An aspartate in a surface loop, wedged between a glycine and a glutamate, is the landmark of the site we are looking at. Beside it run strands bearing small nonpolar side chains and more acids. The target is a bacterial DUF2924 domain-containing protein, and our binder is a nanobody. All the structures and outcomes you will meet are computed, with no laboratory measurement behind them.

Here is the target: MPKGVRKKRKIPAVGTTFERNFKGTVYTLAVAEEDGTIKYAIGDEMFNSPTAAAQSLVKYKYEVNGWVFWGMKNY

And here is the starting nanobody: QVQLVESGGGLVQAGGSLRLSCAASGFTDSAYYTYWYRQAPGKEREWVAAIKWKTDKIEYADSVKGRFTISRDNAKNTVYLQMNSLKPEDTAVYYCYVLHLSAYWGQGTQVTVSA

In silico complex, binder last:
């Protein structure tokens, strides 16, 4: 059985932003809140995770890790 | 350059009313979302209300439902928070948080509710 080291992820505070240049366009991921739950926004679209937000841009062409995609090293 | 100007705070007695404004400038179009948050001394910042500009979907924290009303004026790119039946527990600095292509915080406006 492989031994896993589980790191606890920090949830970014509302108002935190991350940027990614993707195919020549700079996208901003903004941390927001909806129904008491932390959400991740690109423009007017809300996502449940940084990965879901990144996946919306790659449109199922690749599997993507949103924390890597958005440069979220410390979360 | 985007700027947010909050106004309407002040000192009011319990049971009174205040109307807060969050005026945004520097957009060529409307915001996407506007939120109100508040922070009382020694407490974490807490969500109060939200509006989605495209649909006018509105949400409130349970602690303010029935007392606070969020609205907006597209022509002025401004969001309002009408606060009625104010309680001392509503004392806080109130912040607007605006989502557009990026995210913006206002500087805050103090609301003080005396018994």
């Amino acid at each position: 059985m492989p031994k896993g080291v589980r790191k606890k992820r920090k949830i970014p505070a509302v108002g935190t932003t991350f940027e990614r240049n993707f195919k020549g366009t700079v996208y901003t991921l903004a941390v927001a809140e909806e129904d008491g739950t932390i959400k991740y926004a690109i423009g007017d679209e809300m996502f449940n995770s940084p990965t879901a937000a990144a996946q919306s841009l790659v449109k199922y062409k690749y599997e993507v890790n949103g924390w890597v995609f958005w440069g979220m090293k410390n979360y | 350059q985007v700027q947010l100007v909050e106004s309407g705070g002040g000192l009011v007695q319990a049971g009174g009313s205040l109307r807060l404004s969050c005026a945004a400038s520097g957009f060529t179009d409307s915001a996407y979302y506007t939120y109100w948050y508040r922070q009382a001394p020694g407490k974490e910042r807490e969500w109060v209300a939200a509006i989605k500009w495209k649909t006018d979907k509105i949400e409130y924290a349970d602690s303010v439902k029935g007392r606070f009303t969020i609205s907006r004026d597209n022509a002025k790119n401004t969001v309002y928070l009408q606060m009625n039946s104010l309680k001392p527990e509503d004392t806080a600095v109130y912040y607007c948080y605006v989502l557009h292509l990026s995210a913006y915080w206002g500087q805050g406006t103090q609301v003080t509710v005396s018994a």

We number sequentially along each chain, without an antibody numbering scheme. At the outset, the binder's Tyr32 and Tyr33 in CDR1 rest against that aspartate, the target's Asp44. The binder's Tyr35 and Tyr37 hydrogen-bond to target Glu33, while its Tyr97 and Trp105 cover target Val14 and Gly15. Each mutant is built on, and compared with, the best design so far.

## Mutant 1

We begin with serine in place of Tyr32, isoleucine in place of Tyr33 and asparagine in place of Tyr97. The combination is predicted to be harmful, and the model finds no reliable pose. Tyr97, in CDR3, had hydrogen-bonded to the backbone of target Gly15 and Val31, and the other rings had leaned on Asp44. Stripping aromatic surface from both patches may be too much.

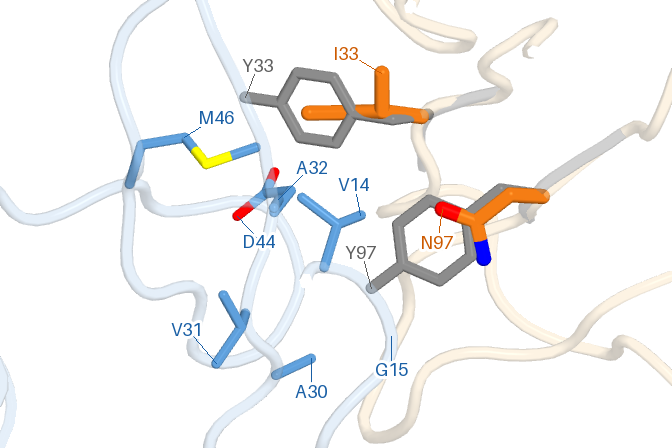
Asn97 and Ile33 (orange) and the tyrosines they replace (gray), overlaid on the earlier pose near target Gly15, Val31 and Asp44 (blue). Each close-up shows one of several predicted models, with close polar atoms joined by dashes; a bond that most other predictions lack is treated as absent in the text.

## Mutant 2

Next come phenylalanine in place of both Tyr33 and Tyr35, and serine in place of Tyr97. This too is predicted to be harmful, with no dependable placement. The tyrosines had bonded to the target backbone at Asp44, Glu33, Gly15 and Val31. Phenylalanine has no hydroxyl and serine little reach, but we cannot say which loss matters.

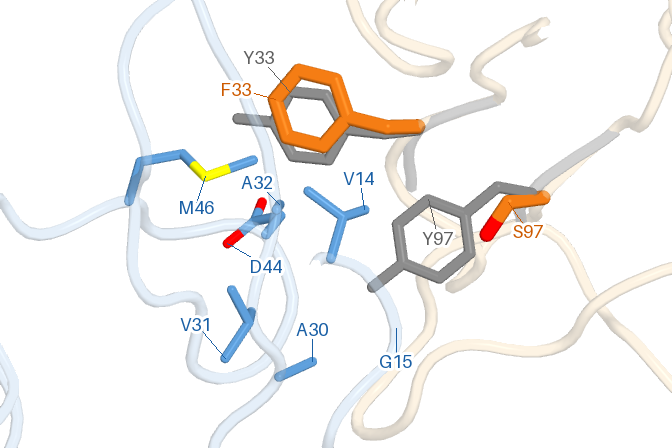
Phe33 and Ser97, overlaid on the earlier pose near target Val14, Gly15, Asp44 and Met46.

## Mutant 3

Valine in place of Leu99, in CDR3, is predicted to be helpful. Leucine grazed target Ala30, Ala32, Ala41 and Met46; valine grazes Ala30, Ala41 and Gly43. Elsewhere, the binder's Lys54 gains a salt bridge to target Asp44, and its Lys57 one to Glu34. Perhaps the shorter side chain lets CDR2 settle closer. We carry Val99 forward.

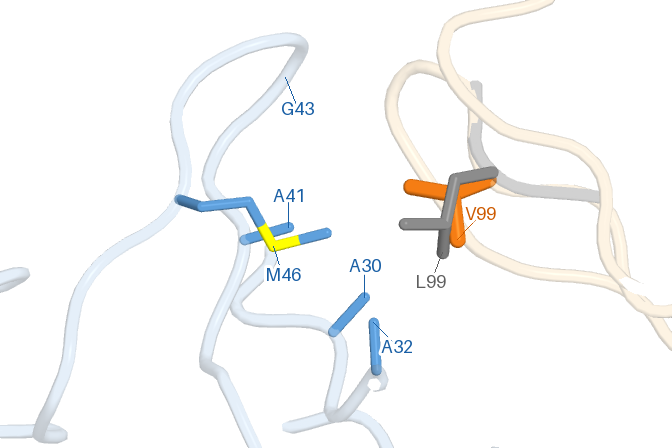
Valine in place of Leu99, beside target Ala30, Ala41 and Gly43.

## Mutant 4

With arginine in place of both Tyr33 and Lys54, and glycine in place of His100, the prediction is harmless: essentially no change. Arg33 forms a salt bridge with target Glu34, and Gly100 bonds backbone to backbone with Gly43. But Tyr33's bond to target Asp44 goes, and Arg54 only brushes the acid that lysine paired with. Gains and losses seem to cancel, so we keep none of these.

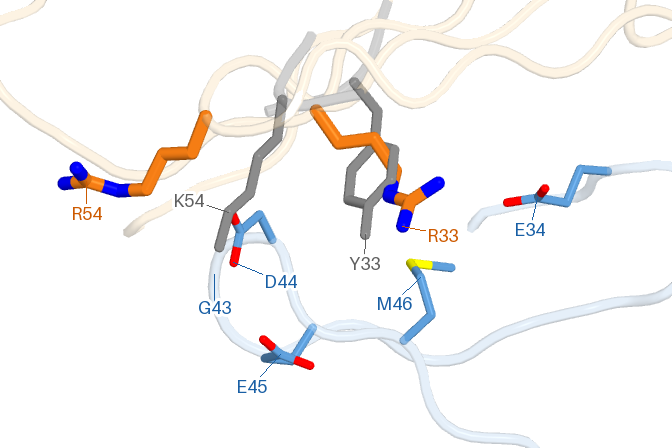
Arg33 and Arg54, with target Glu34, Asp44 and Met46.

## Mutant 5

Now take glycine in place of Lys57, tyrosine in place of Glu59 and asparagine in place of Leu101. The set is predicted to be very harmful, leaving the pose uncertain. Lys57 had paired with target Glu34 and Asp35, Glu59 had bonded to Asp35's backbone despite their like charges, and Leu101 had skimmed Thr28. Losing a positive charge beside those acids is one plausible cause.

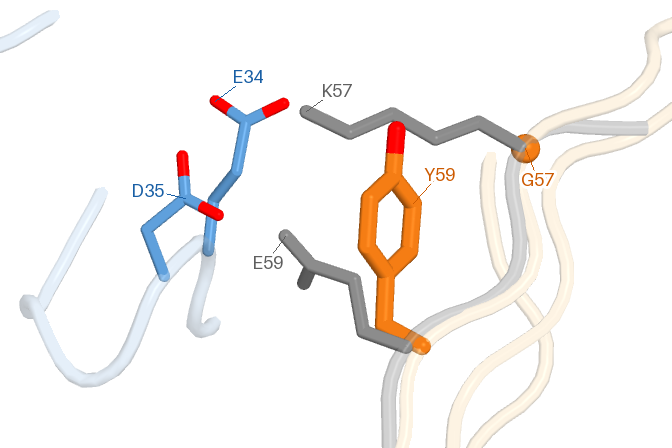
Tyr59 and Gly57, overlaid on the earlier pose near target Glu34 and Asp35.

## Mutant 6

Glutamine in place of Tyr33, phenylalanine in place of Tyr97 and serine in place of Leu101 are together predicted to be harmless, though no better. Gln33 bonds to the backbone of target Gly43 instead of Asp44, and Ser101 stays marginal. Phe97 gives up tyrosine's hydrogen bonds but still covers target Val14, Gly15 and Ala32, suggesting that the ring matters more than its hydroxyl. We leave these behind.

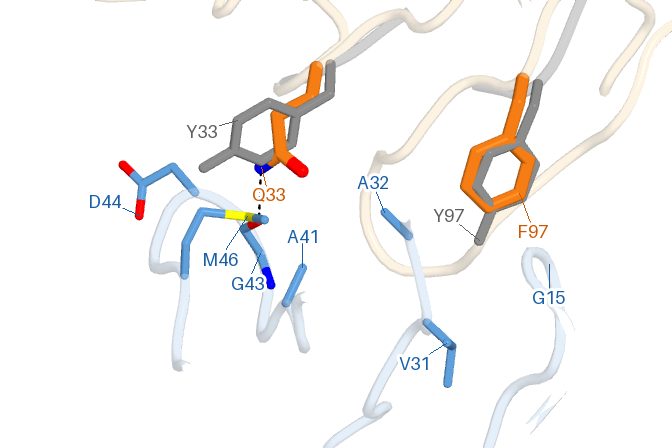
Phe97 and Gln33, with target Gly15, Ala32, Gly43 and Asp44.

## Mutant 7

Consider arginine in place of Tyr33, phenylalanine in place of Tyr35 and arginine in place of Lys52. This trio is predicted to be very helpful. Arg33 keeps tyrosine's hold on target Asp44 and Met46, now with a positive charge. Phe35 drops the bond to target Glu33 and lies against nonpolar Ala32 and Met46. Arg52, in CDR2, forms salt bridges with Asp44 and Glu45, where lysine hardly reached Asp44. We cannot divide the credit, and all three go forward.

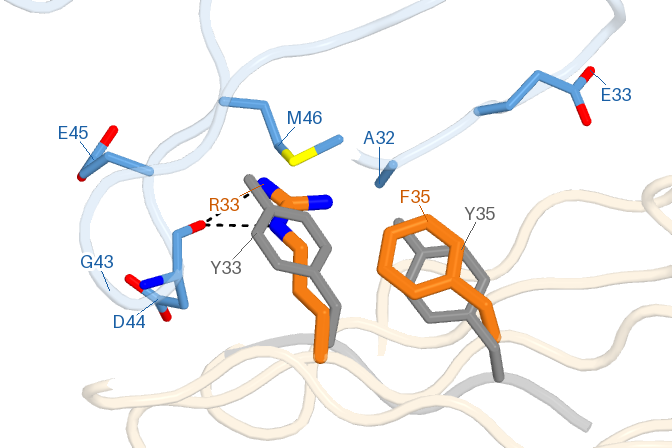
Arg33 and Phe35, with target Ala32, Glu33, Asp44 and Met46.

## Mutant 8

Asparagine in place of Arg33, isoleucine in place of Val99 and tyrosine in place of Leu101 give a mutant predicted to be harmful. Asn33 keeps the backbone bond to target Asp44 but loses the packing, Ile99 adds contact with Ala41, and Tyr101 lacks leucine's backbone bond to Thr28. The binder's Arg52 turns to target Glu34, and its Lys54 releases Asp44. Fewer charges gripping that loop could explain the decline.

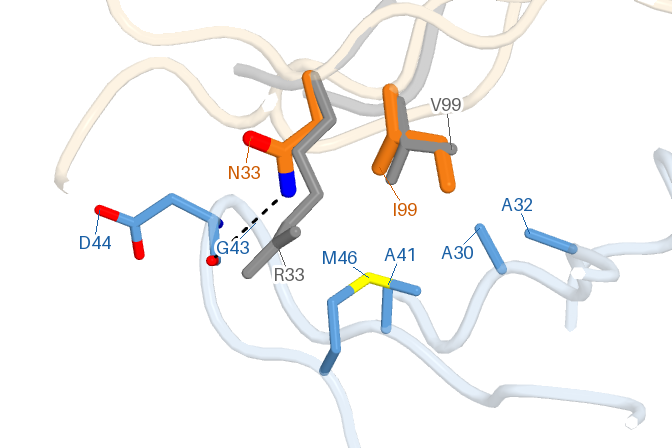
Ile99 and Asn33, with target Ala30, Ala41 and Asp44.

## Mutant 9

Here we have isoleucine in place of Ala31, tyrosine in place of Phe35 and arginine in place of Leu101. The predicted effect is very harmful. Tyr35 bonds to target Glu34 but leaves Met46. Ile31 loses alanine's light touch on target Gly43 and Asp44, and Arg101 the bond to Thr28. The binder's Arg52 also parts from target Glu45, so the new hydrogen bond may cost a better arrangement.

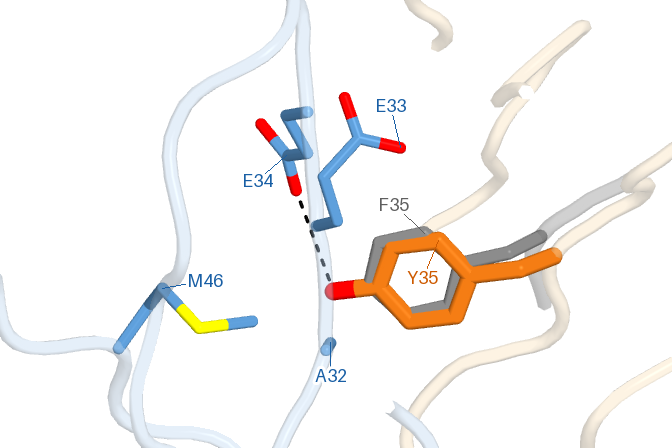
Tyrosine in place of Phe35, with target Ala32, Glu34 and Met46.

## Mutant 10

Valine in place of both Ala31 and Thr34, with tyrosine in place of Phe35, is likewise predicted to be very harmful. Neither valine makes lasting contact. Tyr35 again trades target Met46 for Glu34, and the salt bridge to Glu45 again disappears. That casts suspicion on the hydroxyl, although both mutants also enlarge the binder's residue 31.

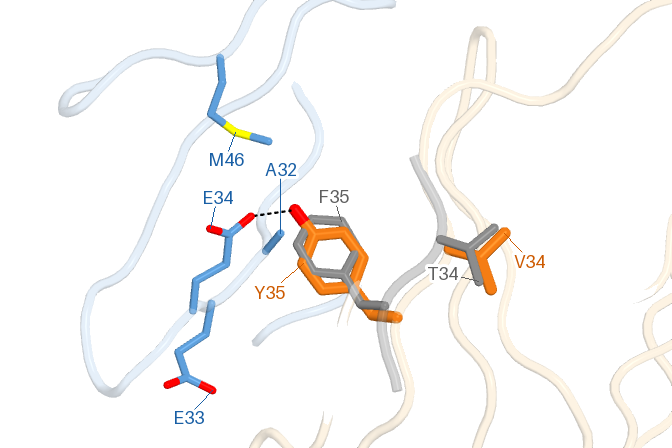
Tyr35 and Val34, with target Ala32, Glu34 and Met46.

## Mutant 11

What about proline in place of both Glu59 and Tyr97, with glutamine in place of Leu101? They are predicted to be very harmful, and no trustworthy pose emerges. The old residues had met target Glu34, the patch around Gly15, and Thr28, respectively. Proline cannot supply Tyr97's broad ring, and it may distort the nanobody's own strands.

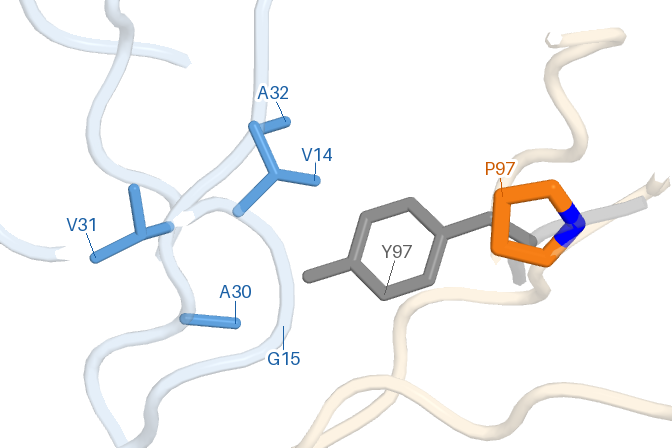
Pro97, overlaid on the earlier pose near target Val14, Gly15, Val31 and Ala32.

## Mutant 12

Tyrosine in place of Arg33, on its own, is predicted to be very harmful. Arginine had bonded to the backbone of target Asp44 and lain along Met46; now the nanobody cannot be placed with confidence. Tyrosine made those same contacts in the starting design, so the preference probably depends on the binder's new neighbours, Phe35 and Arg52.

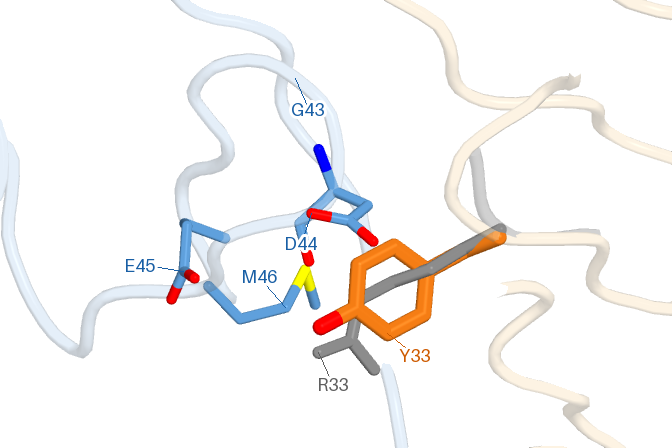
Tyr33, overlaid on the earlier pose near target Asp44, Glu45 and Met46.

## Mutant 13

We try methionine in place of Tyr32, tyrosine in place of Arg33 and arginine in place of Lys54. Again the prediction is very harmful, with the pose unresolved. All three old residues met target Asp44, Tyr32 only faintly and Lys54 through a salt bridge. Since Tyr33 alone is already damaging here, we learn little about its companions.

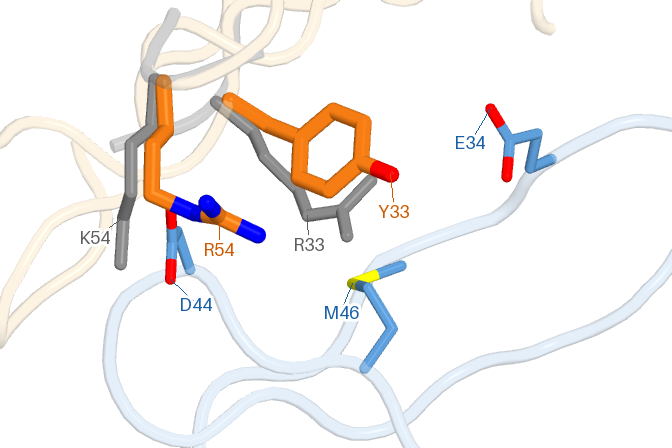
Tyr33 and Arg54, overlaid on the earlier pose near target Glu34, Asp44 and Met46.

## Mutant 14

Lysine in place of Arg52 is predicted to be harmless, making no real difference. It keeps the salt bridge to target Glu45 and rests against Asp44, though neither it nor the binder's Lys54 now pairs with that aspartate. Either long, positive side chain appears to serve. Arginine stays.

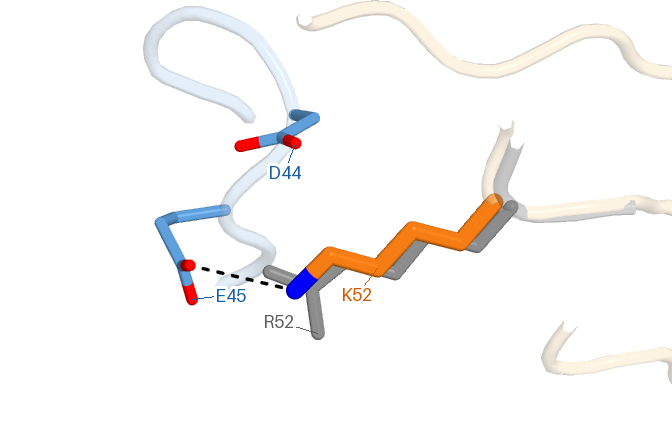
Lysine in place of Arg52, facing target Asp44 and Glu45.

## Mutant 15

Aspartate in place of Ser102, in CDR3, is predicted to be very harmful. Both residues only skim target Thr17 and Thr28, so the contacts do not explain it. A negative charge may simply be unwelcome near such an acidic site.

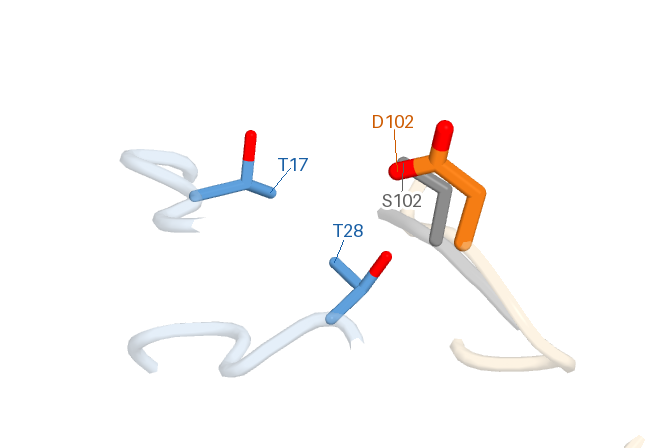
Aspartate in place of Ser102, beside target Thr17 and Thr28.

## Mutant 16

Threonine in place of Ile58, with glycine in place of both His100 and Ser102, is predicted to be helpful. Where histidine brushed target Gly43, Gly100 makes a backbone-to-backbone hydrogen bond, and the binder's Val99 now sits against target Ala41. Gly102 just touches Thr28, and residue 58 has no steady contact before or after. Glycine's flexibility may let CDR3 lie closer, though no mutation is tested alone. We keep all three.

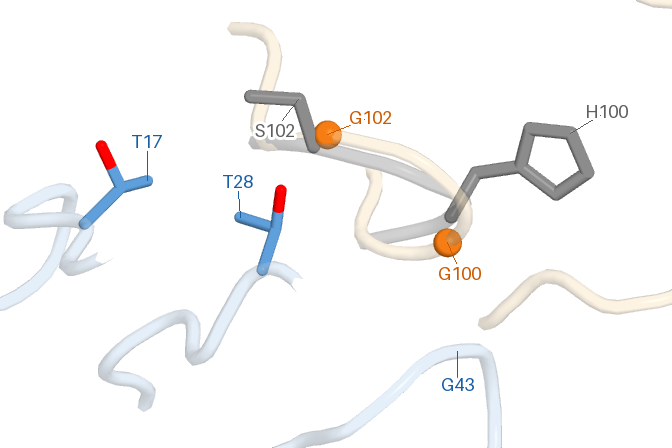
Gly100 and Gly102, with target Thr17, Thr28 and Gly43.

## Mutant 17

For tyrosine in place of Lys54, the predicted result is very harmful. The salt bridge to target Asp44 gives way to a glancing contact, and the binder's Arg33 stops packing against that residue. Mutant 14 tolerated losing this bridge, so the cost may also come from removing the nearby charge or adding a bulky ring.

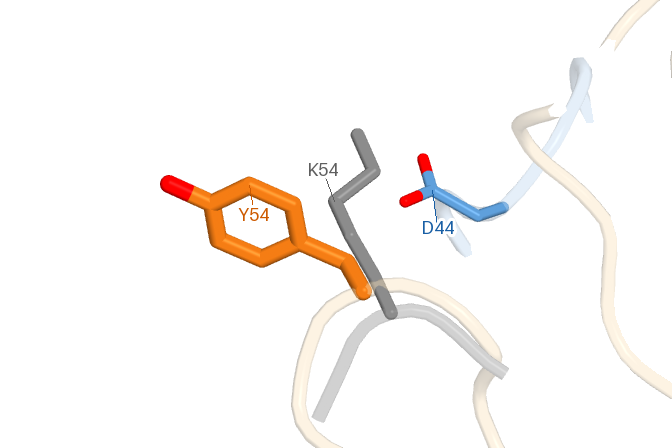
Tyrosine in place of Lys54, beside target Asp44.

## Mutant 18

Histidine in place of Arg52 is predicted to be harmful. The salt bridges to target Asp44 and Glu45 become a hydrogen bond to Asp44, and the binder's Arg33, Phe35 and Val99 each lose some packing. Shorter and mostly neutral, histidine probably cannot offer what arginine and lysine do.

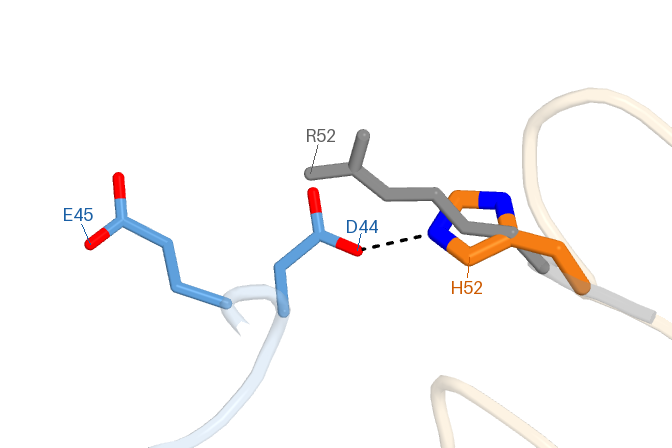
Histidine in place of Arg52, facing target Asp44 and Glu45.

## What this target wants

The best design overall is mutant 16, which is predicted to be far better than the start and has a confidently modelled interface. It carries Arg33, Phe35, Arg52, Thr58, Val99, Gly100 and Gly102.

Its sequence is: QVQLVESGGGLVQAGGSLRLSCAASGFTDSAYRTFWYRQAPGKEREWVAAIRWKTDKTEYADSVKGRFTISRDNAKNTVYLQMNSLKPEDTAVYYCYVVGLGAYWGQGTQVTVSA

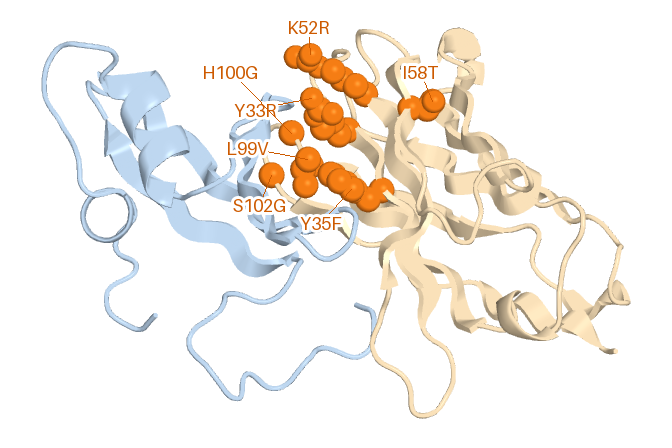
The final complex, with the target in pale blue, the binder in pale orange and side chains that differ from the start as orange spheres.

The predictions favor long, positive side chains around the target's Asp44 and Glu45: arginine at binder position 33, arginine or lysine at 52, and lysine at 54. Alongside them, they favor phenylalanine at 35, against target Ala32 and Met46. An aromatic ring at binder position 97 covers target Val14 and Gly15 together with Trp105, while the framework's Tyr37 and Trp47 rest on the stretch from target Glu33 to Asp35. In CDR3 the preference is for small residues, with valine at 99 over the target's alanines and glycines at 100 and 102, the former meeting the backbone of target Gly43.

In this setting, the predictions argue against tyrosine at binder positions 33 and 54, histidine at 52 and aspartate at 102. Less certainly, because these mutations never come alone, they also discourage restoring the hydroxyl at 35, enlarging residue 31 and giving up the ring at 97.